# Editing a helical minibinder against an EthD domain-containing protein

## The starting design

The starting design is an 85-residue helical minibinder. Its target is an EthD domain-containing protein from Thermoflavimicrobium, and the sequence shown may be just one domain of that protein.

Target: MNMKLKFTMLFRYHEETKDTDAFANYLRTQIIPNILKIKGISHVELCHFVPFSFISPNVELDETKYLFQLDMYYESDEAFQQAVSSFNDSFLVEEMIRAGDYIDLYLSYIEPFYKEEMY

Starting binder: LLELFLEMAGSSKNKIVIFLILANAYLNDKKSEGKLSKESVELIEKAIKRIKKLLKSAKKDKTTEKLEKELDEFEKEFNEFKKEQ

In silico complex, binder last:
């Protein structure tokens, strides 16, 4: 089976992430450049969650809420296995262990659905 | 450990496996350097504590038994390396 994979990091509201502009800049400048060096990755996406105040103005932020989603894409199982087995970036490991209090992690297969080409 | 991770993709136990992989990679990197700083010890201990907490709340089965064994082996290796410092 040659399905694409996505490794997802969901960042919760937390003392470390509550300054959202500062944390996004940290991800953009410190984390993502090092992630892009990982062998086997095809690309990375940083999703900024739309504030719930746009839809539900009285919702308070707490540790049950996510602020960012970071997705790492792989073209195959083999590409993902290569990334994990060859991964040796001490800085990224340290940061992931420290972030364990406020991140959730998922690995998923991607089943894409496309619109017809005629629009 | 990697094979176990792929087998468990989508399982509630993913987080345990991921932190075990990270902790093992980190300790092996520090062993190749030949030193274990106080900051590194604290980080590894934090990872172990988190894994133990996750295992305690997880449903006990063959998989958690394997993960507990993996953690015990990791702790033994970590403690042996600490003594060499």
């Amino acid at each position: 089976m040659n399905m694409k994979l996505k490794f997802t990091m969901l960042f919760r509201y937390h003392e470390e992430t509550k300054d959202t502009d500062a944390f996004a800049n940290y991800l953009r400048t410190q984390i993502i450049p090092n992630i892009l060096k990982i062998k086997g990755i095809s690309h990375v996406e940083l999703c900024h969650f739309v504030p719930f105040s746009f839809i539900s103005p009285n919702v308070e932020l707490d540790e049950t809420k996510y602020l960012f989603q970071l997705d790492m894409y792989y073209e195959s199982d083999e590409a993902f296995q290569q990334a994990v087995s060859s991964f040796n970036d001490s800085f990224l490991v340290e940061e992931m262990i420290r972030a364990g209090d406020y991140i959730d992690l998922y690995l998923s297969y991607i089943e894409p659905f496309y619109k017809e080409e005629m629009y | 450990l990697l094979e176990l991770f792929l087998e468990m993709a989508g399982s509630s136990k993913n987080k345990i496996v991921i932190f075990l992989i990270l902790a093992n990679a980190y300790l092996n990197d520090k062993k190749s350097e030949g030193k274990l700083s106080k900051e590194s010890v604290e980080l590894i201990e934090k990872a172990i504590k988190r894994i133990k907490k996750l295992l305690k709340s997880a449903k006990k089965d063959k998989t958690t038994e394997k993960l507990e064994k993996e953690l015990d082996e990791f702790e033994k290796e970590f403690n042996e390396f600490k003594k060499e410092q």

Every structure and outcome here reflects a computed view of the interface, and none comes from an experiment.

On the binder's first helix, L2, F5 and L6 lie against a patch formed by target F80, Q81, V84 and L107. On the second, I18 meets target strand residues F7 and L105, while F19, L22 and Y26 follow the target's helical surface from G100 back to V93. Binder K15 and D29 make polar contacts at either end of this stretch. The third helix brings L43, K46, A47 and R50 to the region around target E94, I97 and D101.

Each round edits the template, meaning the best design so far, and is judged against it. Edits always refer to binder positions.

## Round 1: K15A and K30T

By the model's reckoning, the K15A/K30T variant is a weaker binder than the template, and it is dropped. Binder K15 hydrogen-bonds to the backbone of target G100 and I103 and forms a salt bridge with target D104, whereas binder K30 only grazes target S90 and E94. The variant cannot be placed reliably on the target. Losing the K15 contacts is the likelier cause, although the edits are not separated.

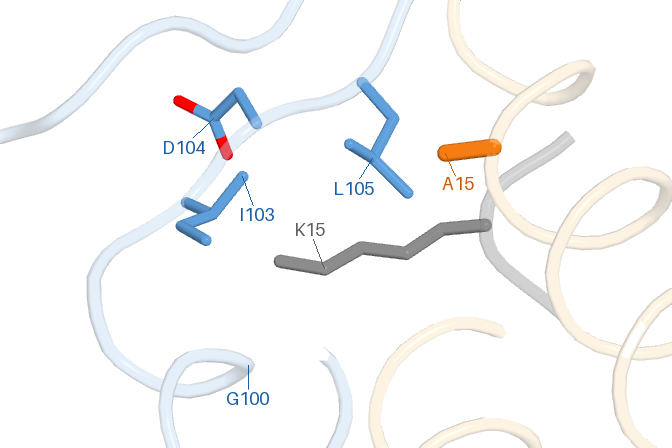
K15A beside target G100, I103, D104 and L105, with the old side chain gray, the new one orange and target residues blue. Throughout, dashed lines are the polar contacts of just the one model drawn; some don't hold up in repeat predictions, and the text doesn't count them.

## Round 2: A47R

With A47R, the binder is predicted to hold the target less tightly, so the template stands. The small alanine on the third helix rests against target I97. The variant has no trustworthy bound position, but a long, charged arginine plausibly fits this nonpolar contact poorly.

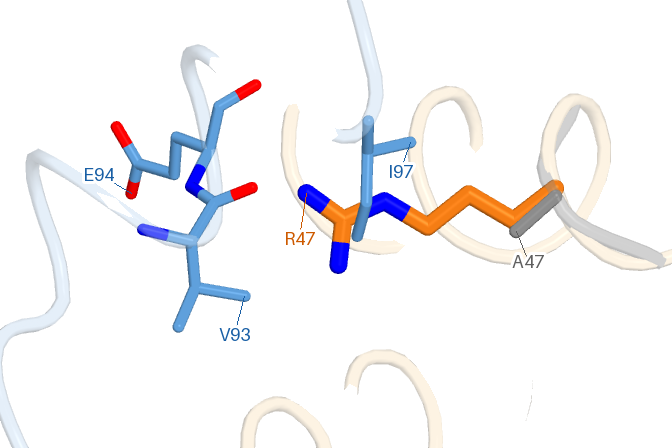
A47R near target V93, E94 and I97, with the variant laid onto the earlier design's pose.

## Round 3: G10A and I18Q

For G10A with I18Q, predicted binding deteriorates, and neither edit is kept. Binder G10, in a loop, only brushes target L107, while binder I18 sits against target F7 and L105. No dependable complex emerges. A polar amide probably suits that hydrophobic surface badly, though replacing the flexible loop glycine could also contribute.

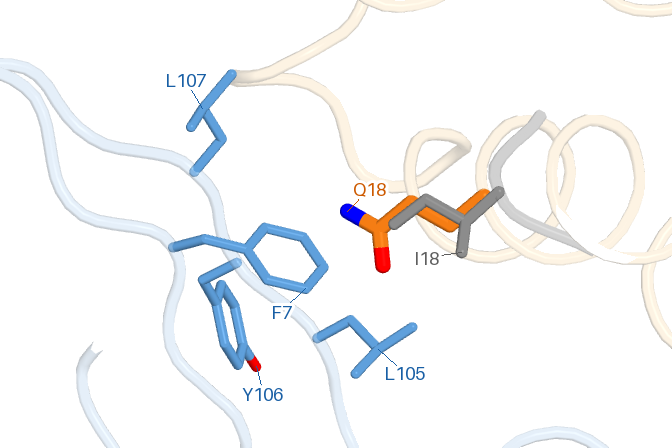
I18Q with target F7, L105, Y106 and L107.

## Round 4: D29Y

Frankly, the D29Y mutant looks like a step backward in the prediction, and aspartate stays. On the second helix, D29 hydrogen-bonds to target S90. A bulky ring may be unable to reproduce this short polar link, but the variant's placement is too uncertain to tell.

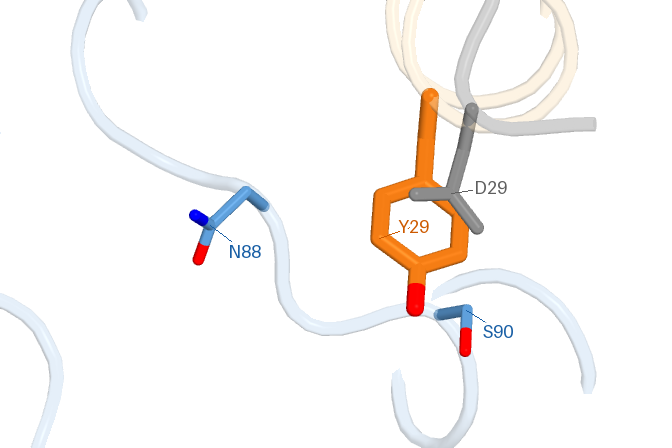
D29Y near target N88 and S90.

## Round 5: K46E and R50I

As computed, K46E with R50I appears neutral, leaving the template unchanged. Both original residues form salt bridges with target D101. Now binder E46 puts a like charge near that aspartate, and I50 gives up a hydrogen bond to the backbone of target I97. Meanwhile, binder F19 gains contact with target M96 and I97, and binder L22 with target F87. The added packing may offset the polar losses.

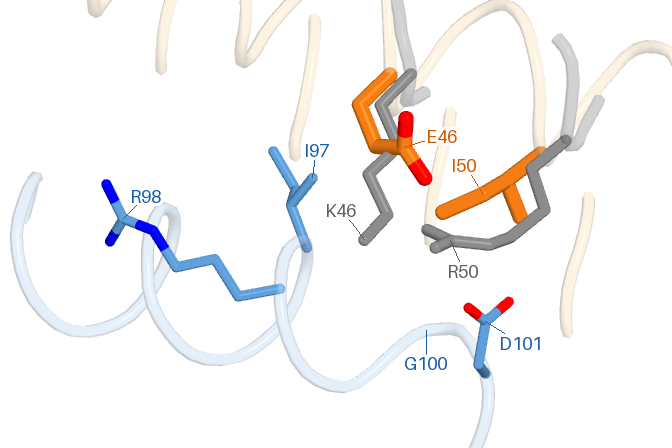
R50I and K46E beside target I97, R98, G100 and D101.

## Round 6: A47L

The model rates the A47L variant about as good a binder as the template, so alanine remains. Leucine rests on target I97 just as alanine does, while binder L6 loses contact with target F80. A larger nonpolar side chain seems to fit here without finding a new partner.

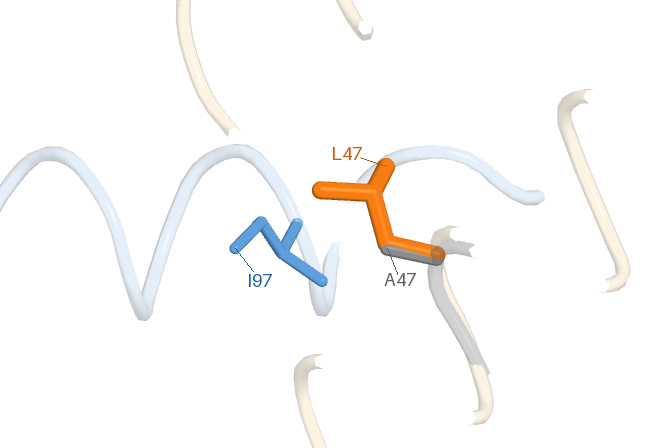
A47L next to target I97.

## Round 7: I18F

With I18F, the modelled binder appears to grip the target more tightly, and this becomes the template. Phenylalanine keeps the isoleucine's contacts with target F7 and L105 and extends to target M9 and M96. The larger ring probably fills the hydrophobic space between the target's strands and helix more completely.

Neighbouring contacts shift too. Binder L2, F5 and F19 gain target F80, F7 and I97, respectively, while binder F5 and L6 let go of target L107 and Q81.

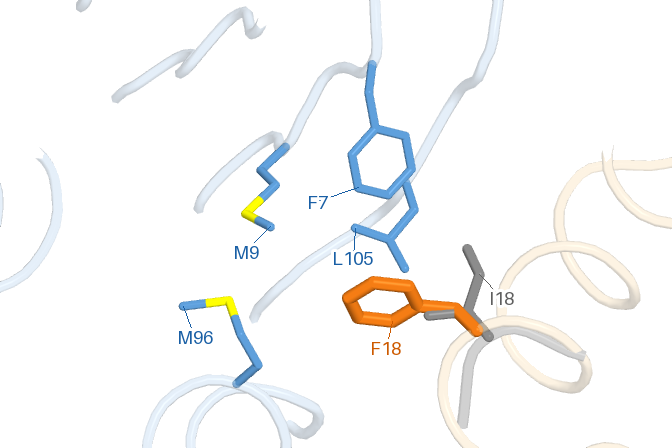
I18F among target F7, M9, M96 and L105.

## Round 8: L22N

For L22N, computed binding falls below the template's, and leucine is retained. In the template, L22 nestles among target F87, V93, M96 and I97. The variant finds no convincing bound arrangement. Asparagine is close to leucine in size, so the likely problem is burying an amide among side chains that cannot satisfy its hydrogen bonds.

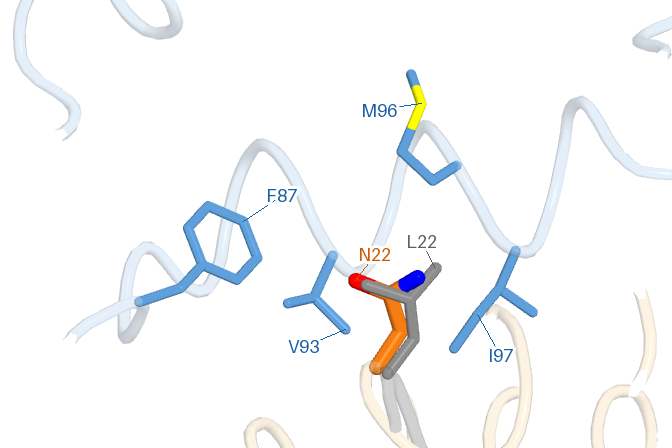
L22N among target F87, V93, M96 and I97.

## Round 9: F19L and A25T

The F19L/A25T mutant looks like a setback in the model and is set aside. Binder F19 touches target I97 and G100, whereas leucine keeps only I97. Binder A25 hardly reaches target F87, and its threonine replacement hydrogen-bonds to the backbone of target V84. An added hydrogen bond is thus no guarantee of a gain, and either edit could be responsible.

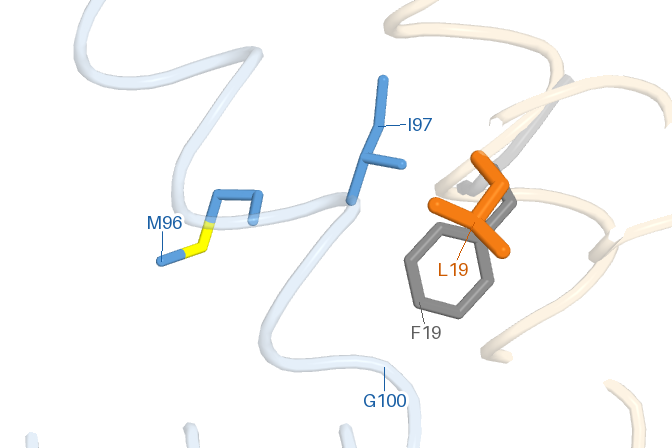
F19L beside target M96, I97 and G100.

## Round 10: L6F and R50I

According to the prediction, L6F with R50I boosts binding greatly, and both enter the template. Binder L6 contacts target F80 and L107. Phenylalanine keeps these and adds target L5, D77 and Q81. Binder I50 stays against target G100 but lacks the arginine's links to target D101 and the I97 backbone.

Elsewhere, binder F19 gains target M96 and I103, and binder L43 gains target R98. The losses include the salt bridge from binder K15 to target D104. The ring's broad coverage is an attractive explanation for the improvement, but neither edit is tested alone.

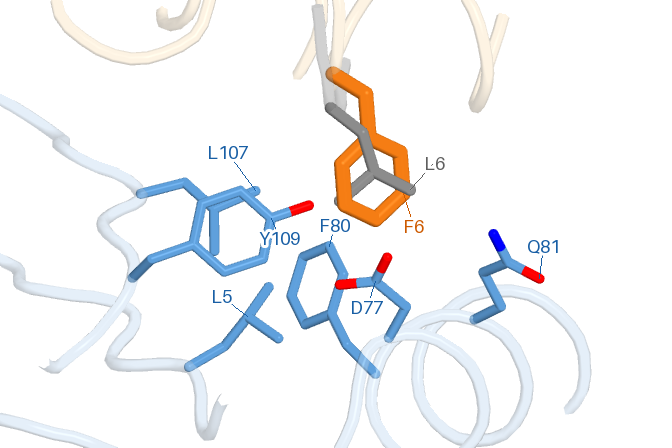
L6F among target L5, D77, F80, Q81, L107 and Y109.

## Round 11: N14T

By the model's estimate, the N14T variant is a stronger binder than the template and replaces it. Asparagine hydrogen-bonds to the backbone of target L105, whereas threonine lies against target L105 and Y106. Its methyl group may suit this nonpolar stretch of strand. Binder S11 also gains contact with target Y106, binder L2 reaches target S85, and binder F5 trades target F7 for V84.

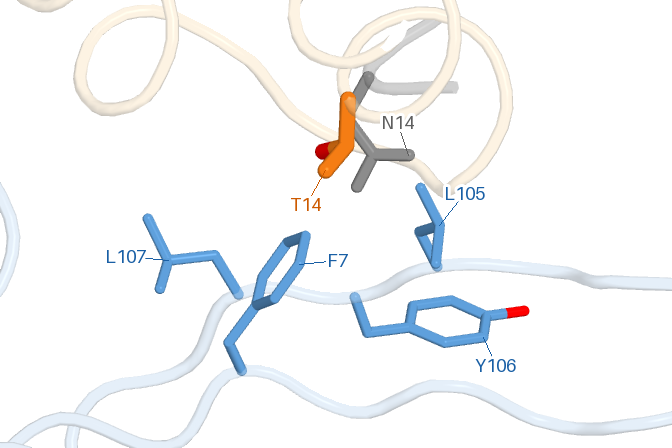
N14T with target F7, L105, Y106 and L107.

## Round 12: F19L

With F19L alone, the binder is expected to hold about as tightly, and the template keeps phenylalanine. The ring covers target M96, I97, G100 and I103, while leucine merely skims M96 and I97. Binder Y26 also loses its hydrogen bond to target E94. These losses do not explain the neutral result. It does cast suspicion on A25T in round 9, although the template has changed since then.

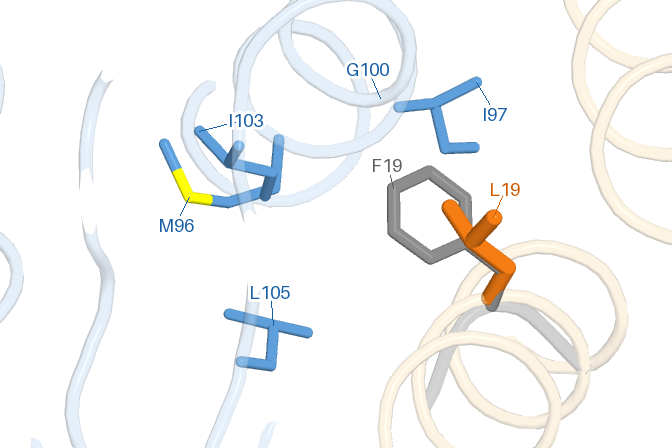
F19L with target M96, I97, G100, I103 and L105.

## Round 13: S11N and K46R

For S11N with K46R, modelled binding declines, and both are discarded. Binder N11 preserves the serine's contacts with target Y106 and the L105 backbone, and adds packing and a hydrogen bond with target D104. Binder R46 repeats the lysine's interactions with target R98 and D101. The contacts offer no clear reason for the decline.

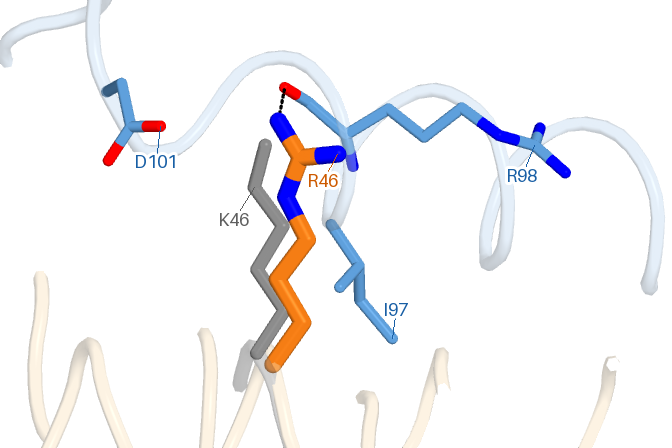
K46R beside target I97, R98 and D101.

## Round 14: L2A and Y26L

Frankly, the L2A/Y26L mutant looks like an improvement in the prediction, and it becomes the template. Binder L2 lies on target V84 and S85, while alanine sits on target Q81 and V84. Binder L26 stays against target E94 but loses the tyrosine's hydrogen bond to it, along with contact with target V93. Binder F5 regains target F7. Smaller side chains at the edges may let the core settle better, though the credit belongs to the pair.

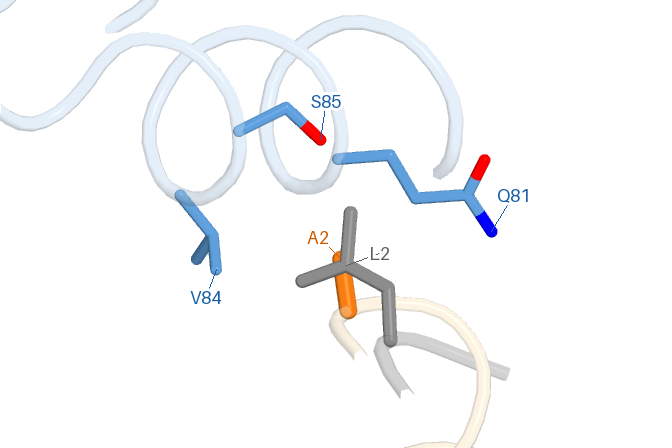
L2A near target Q81, V84 and S85.

## Round 15: K15Y

As computed, K15Y appears to compromise binding severely, so lysine stays. Despite lying near the like charge of target R12, binder K15 hydrogen-bonds to the backbone of target G100 and I103. Tyrosine retains only the packing against target L105. The first helix also loses contacts, from binder A2 to target Q81 and from binder F5 and F6 to target L107. Lysine's slender chain and amino tip probably provide an anchor that a rigid ring cannot.

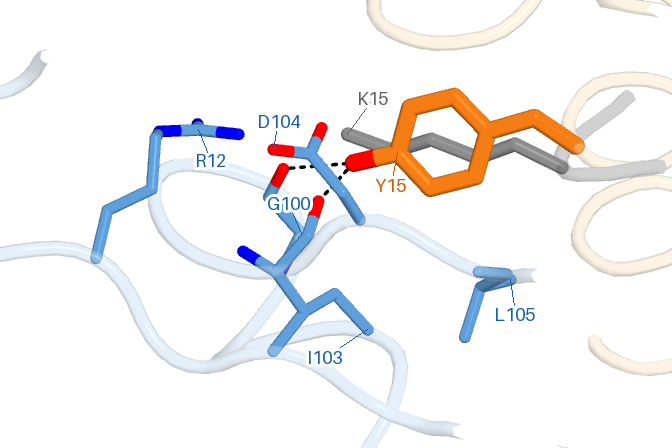
K15Y with target R12, G100, I103, D104 and L105.

## Round 16: A47R and I50M

By the model's reckoning, the A47R/I50M variant is a far weaker binder than the template, and it is dropped. Binder position 47 leaves target I97 to touch target V93 and form a salt bridge with E94. Binder position 50 moves from target G100 to I97. Binder L26 and L43 both lose target E94, and binder A2 loses target Q81. Together with round 2, this suggests that arginine disturbs the third helix's fit, though methionine may add to the cost.

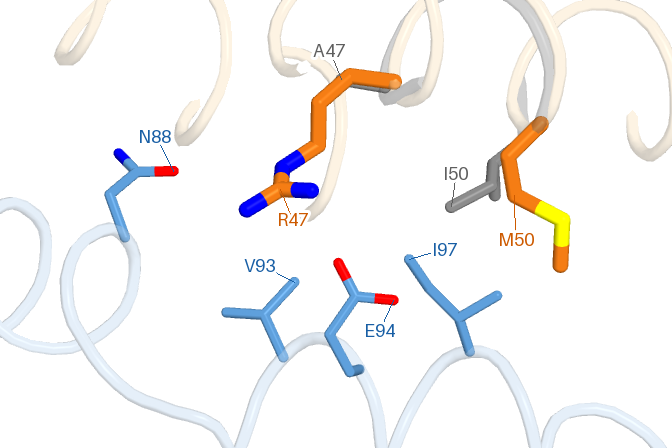
A47R and I50M near target N88, V93, E94 and I97, with the old binder laid onto the new pose.

## Round 17: K15P and F19Y

With K15P and F19Y, the binder is predicted to attach less tightly, and neither is carried forward. Proline keeps contact with target L105 but loses the lysine's backbone hydrogen bonds. Binder Y19 retains target G100 and gains L105 while leaving M96, I97 and I103. Binder F6 also loses target L5 and L107. The missing lysine anchor fits this result, but the tyrosine or proline's backbone constraints could matter too.

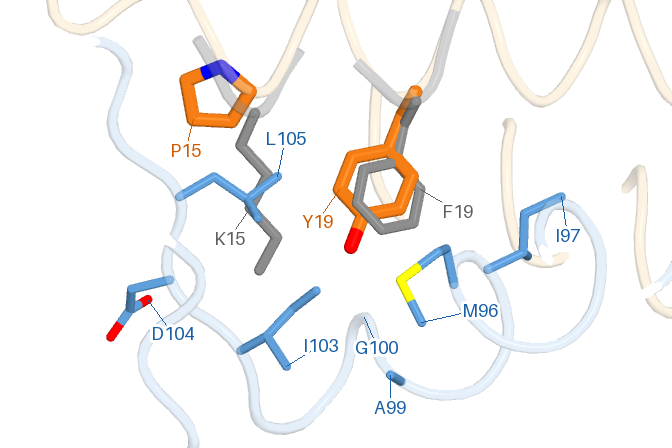
F19Y and K15P with target M96, I97, G100, I103, D104 and L105.

## Round 18: K15E

For K15E, predicted binding deteriorates, leaving the template as it is. Glutamate removes the like-charge pairing with target R12 but creates another with target D104. It hydrogen-bonds to the backbone of target L105 instead of G100 and I103, and binder F19 and L22 lose target M96 and F87, respectively. A carboxylate cannot donate hydrogen bonds to backbone carbonyls, which again suggests that this site prefers lysine's amino group.

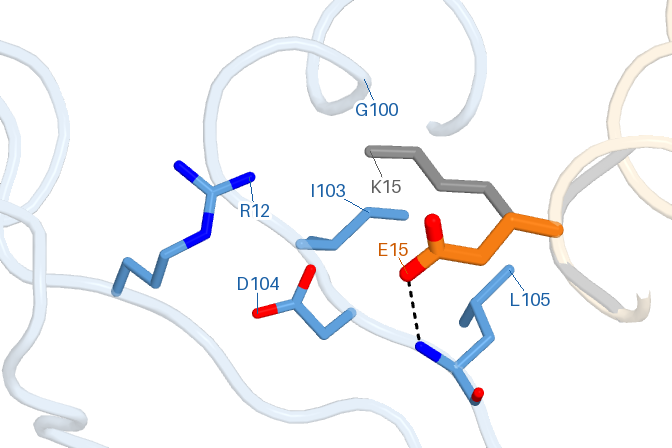
K15E with target R12, G100, I103, D104 and L105.

## Round 19: A2G

In the model, the A2G mutant looks like a wash, and alanine is kept. Its methyl group rests on target Q81 and V84, while glycine scarcely reaches V84. This peripheral packing seems to contribute little.

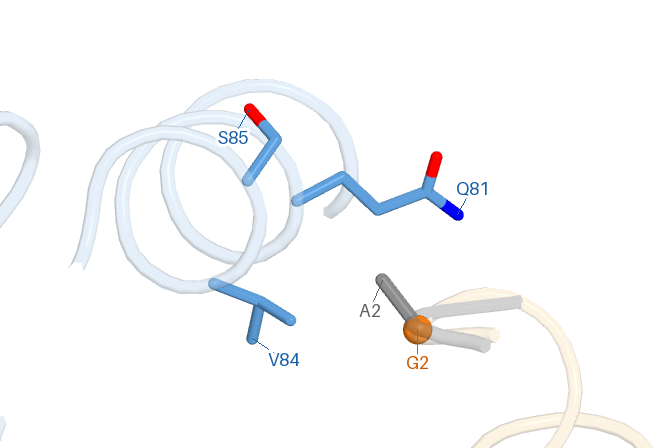
A2G near target Q81, V84 and S85.

## The final design

The best design is the template from round 14, carrying L2A, L6F, N14T, I18F, Y26L and R50I. It is predicted to bind far better than the starting design, and its interface is modelled with confidence.

Final binder: LAELFFEMAGSSKTKIVFFLILANALLNDKKSEGKLSKESVELIEKAIKIIKKLLKSAKKDKTTEKLEKELDEFEKEFNEFKKEQ

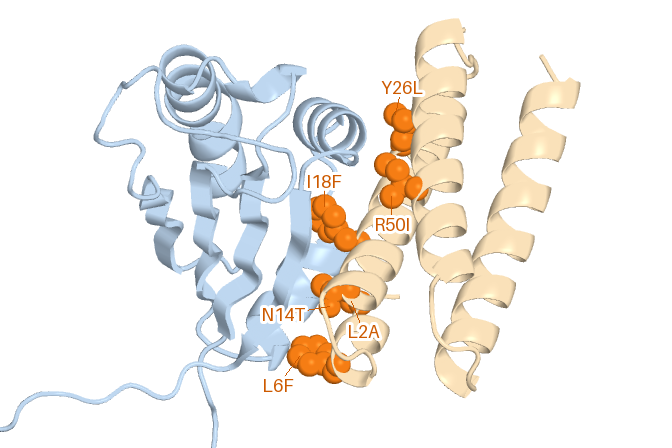
The whole final complex, with the target pale blue, the binder pale orange and side chains that differ from the start as orange spheres.

## What this target wants from a binder

The predictions favor a hydrophobic core spanning the target's strands and helices. Phenylalanine at binder position 18 reaches target F7, M9, M96 and L105, and leucine at 22 fits among target F87, V93, M96 and I97. Binder F5 and F6 cover the patch around target F80 and L107, with F6 supported only as part of a paired edit. Binder F19 extends this surface, although leucine there can be tolerated.

Around the core, they favor lysine at binder position 15 for hydrogen bonds to the backbone of target G100 and I103, and threonine at 14 against target L105 and Y106. Position 47 suits a nonpolar side chain, alanine or leucine, against target I97. Modest nonpolar residues serve at binder positions 2, 26 and 50, and the salt bridges to target D101 appear negotiable.

The predictions argue against replacing binder K15, putting a polar amide at 22 and probably at 18, or introducing arginine at 47 or tyrosine at 29. Several variants gain a hydrogen bond or salt bridge and still fare worse, so the favored approach is to fill the hydrophobic surface while preserving the lysine's hold on the target backbone.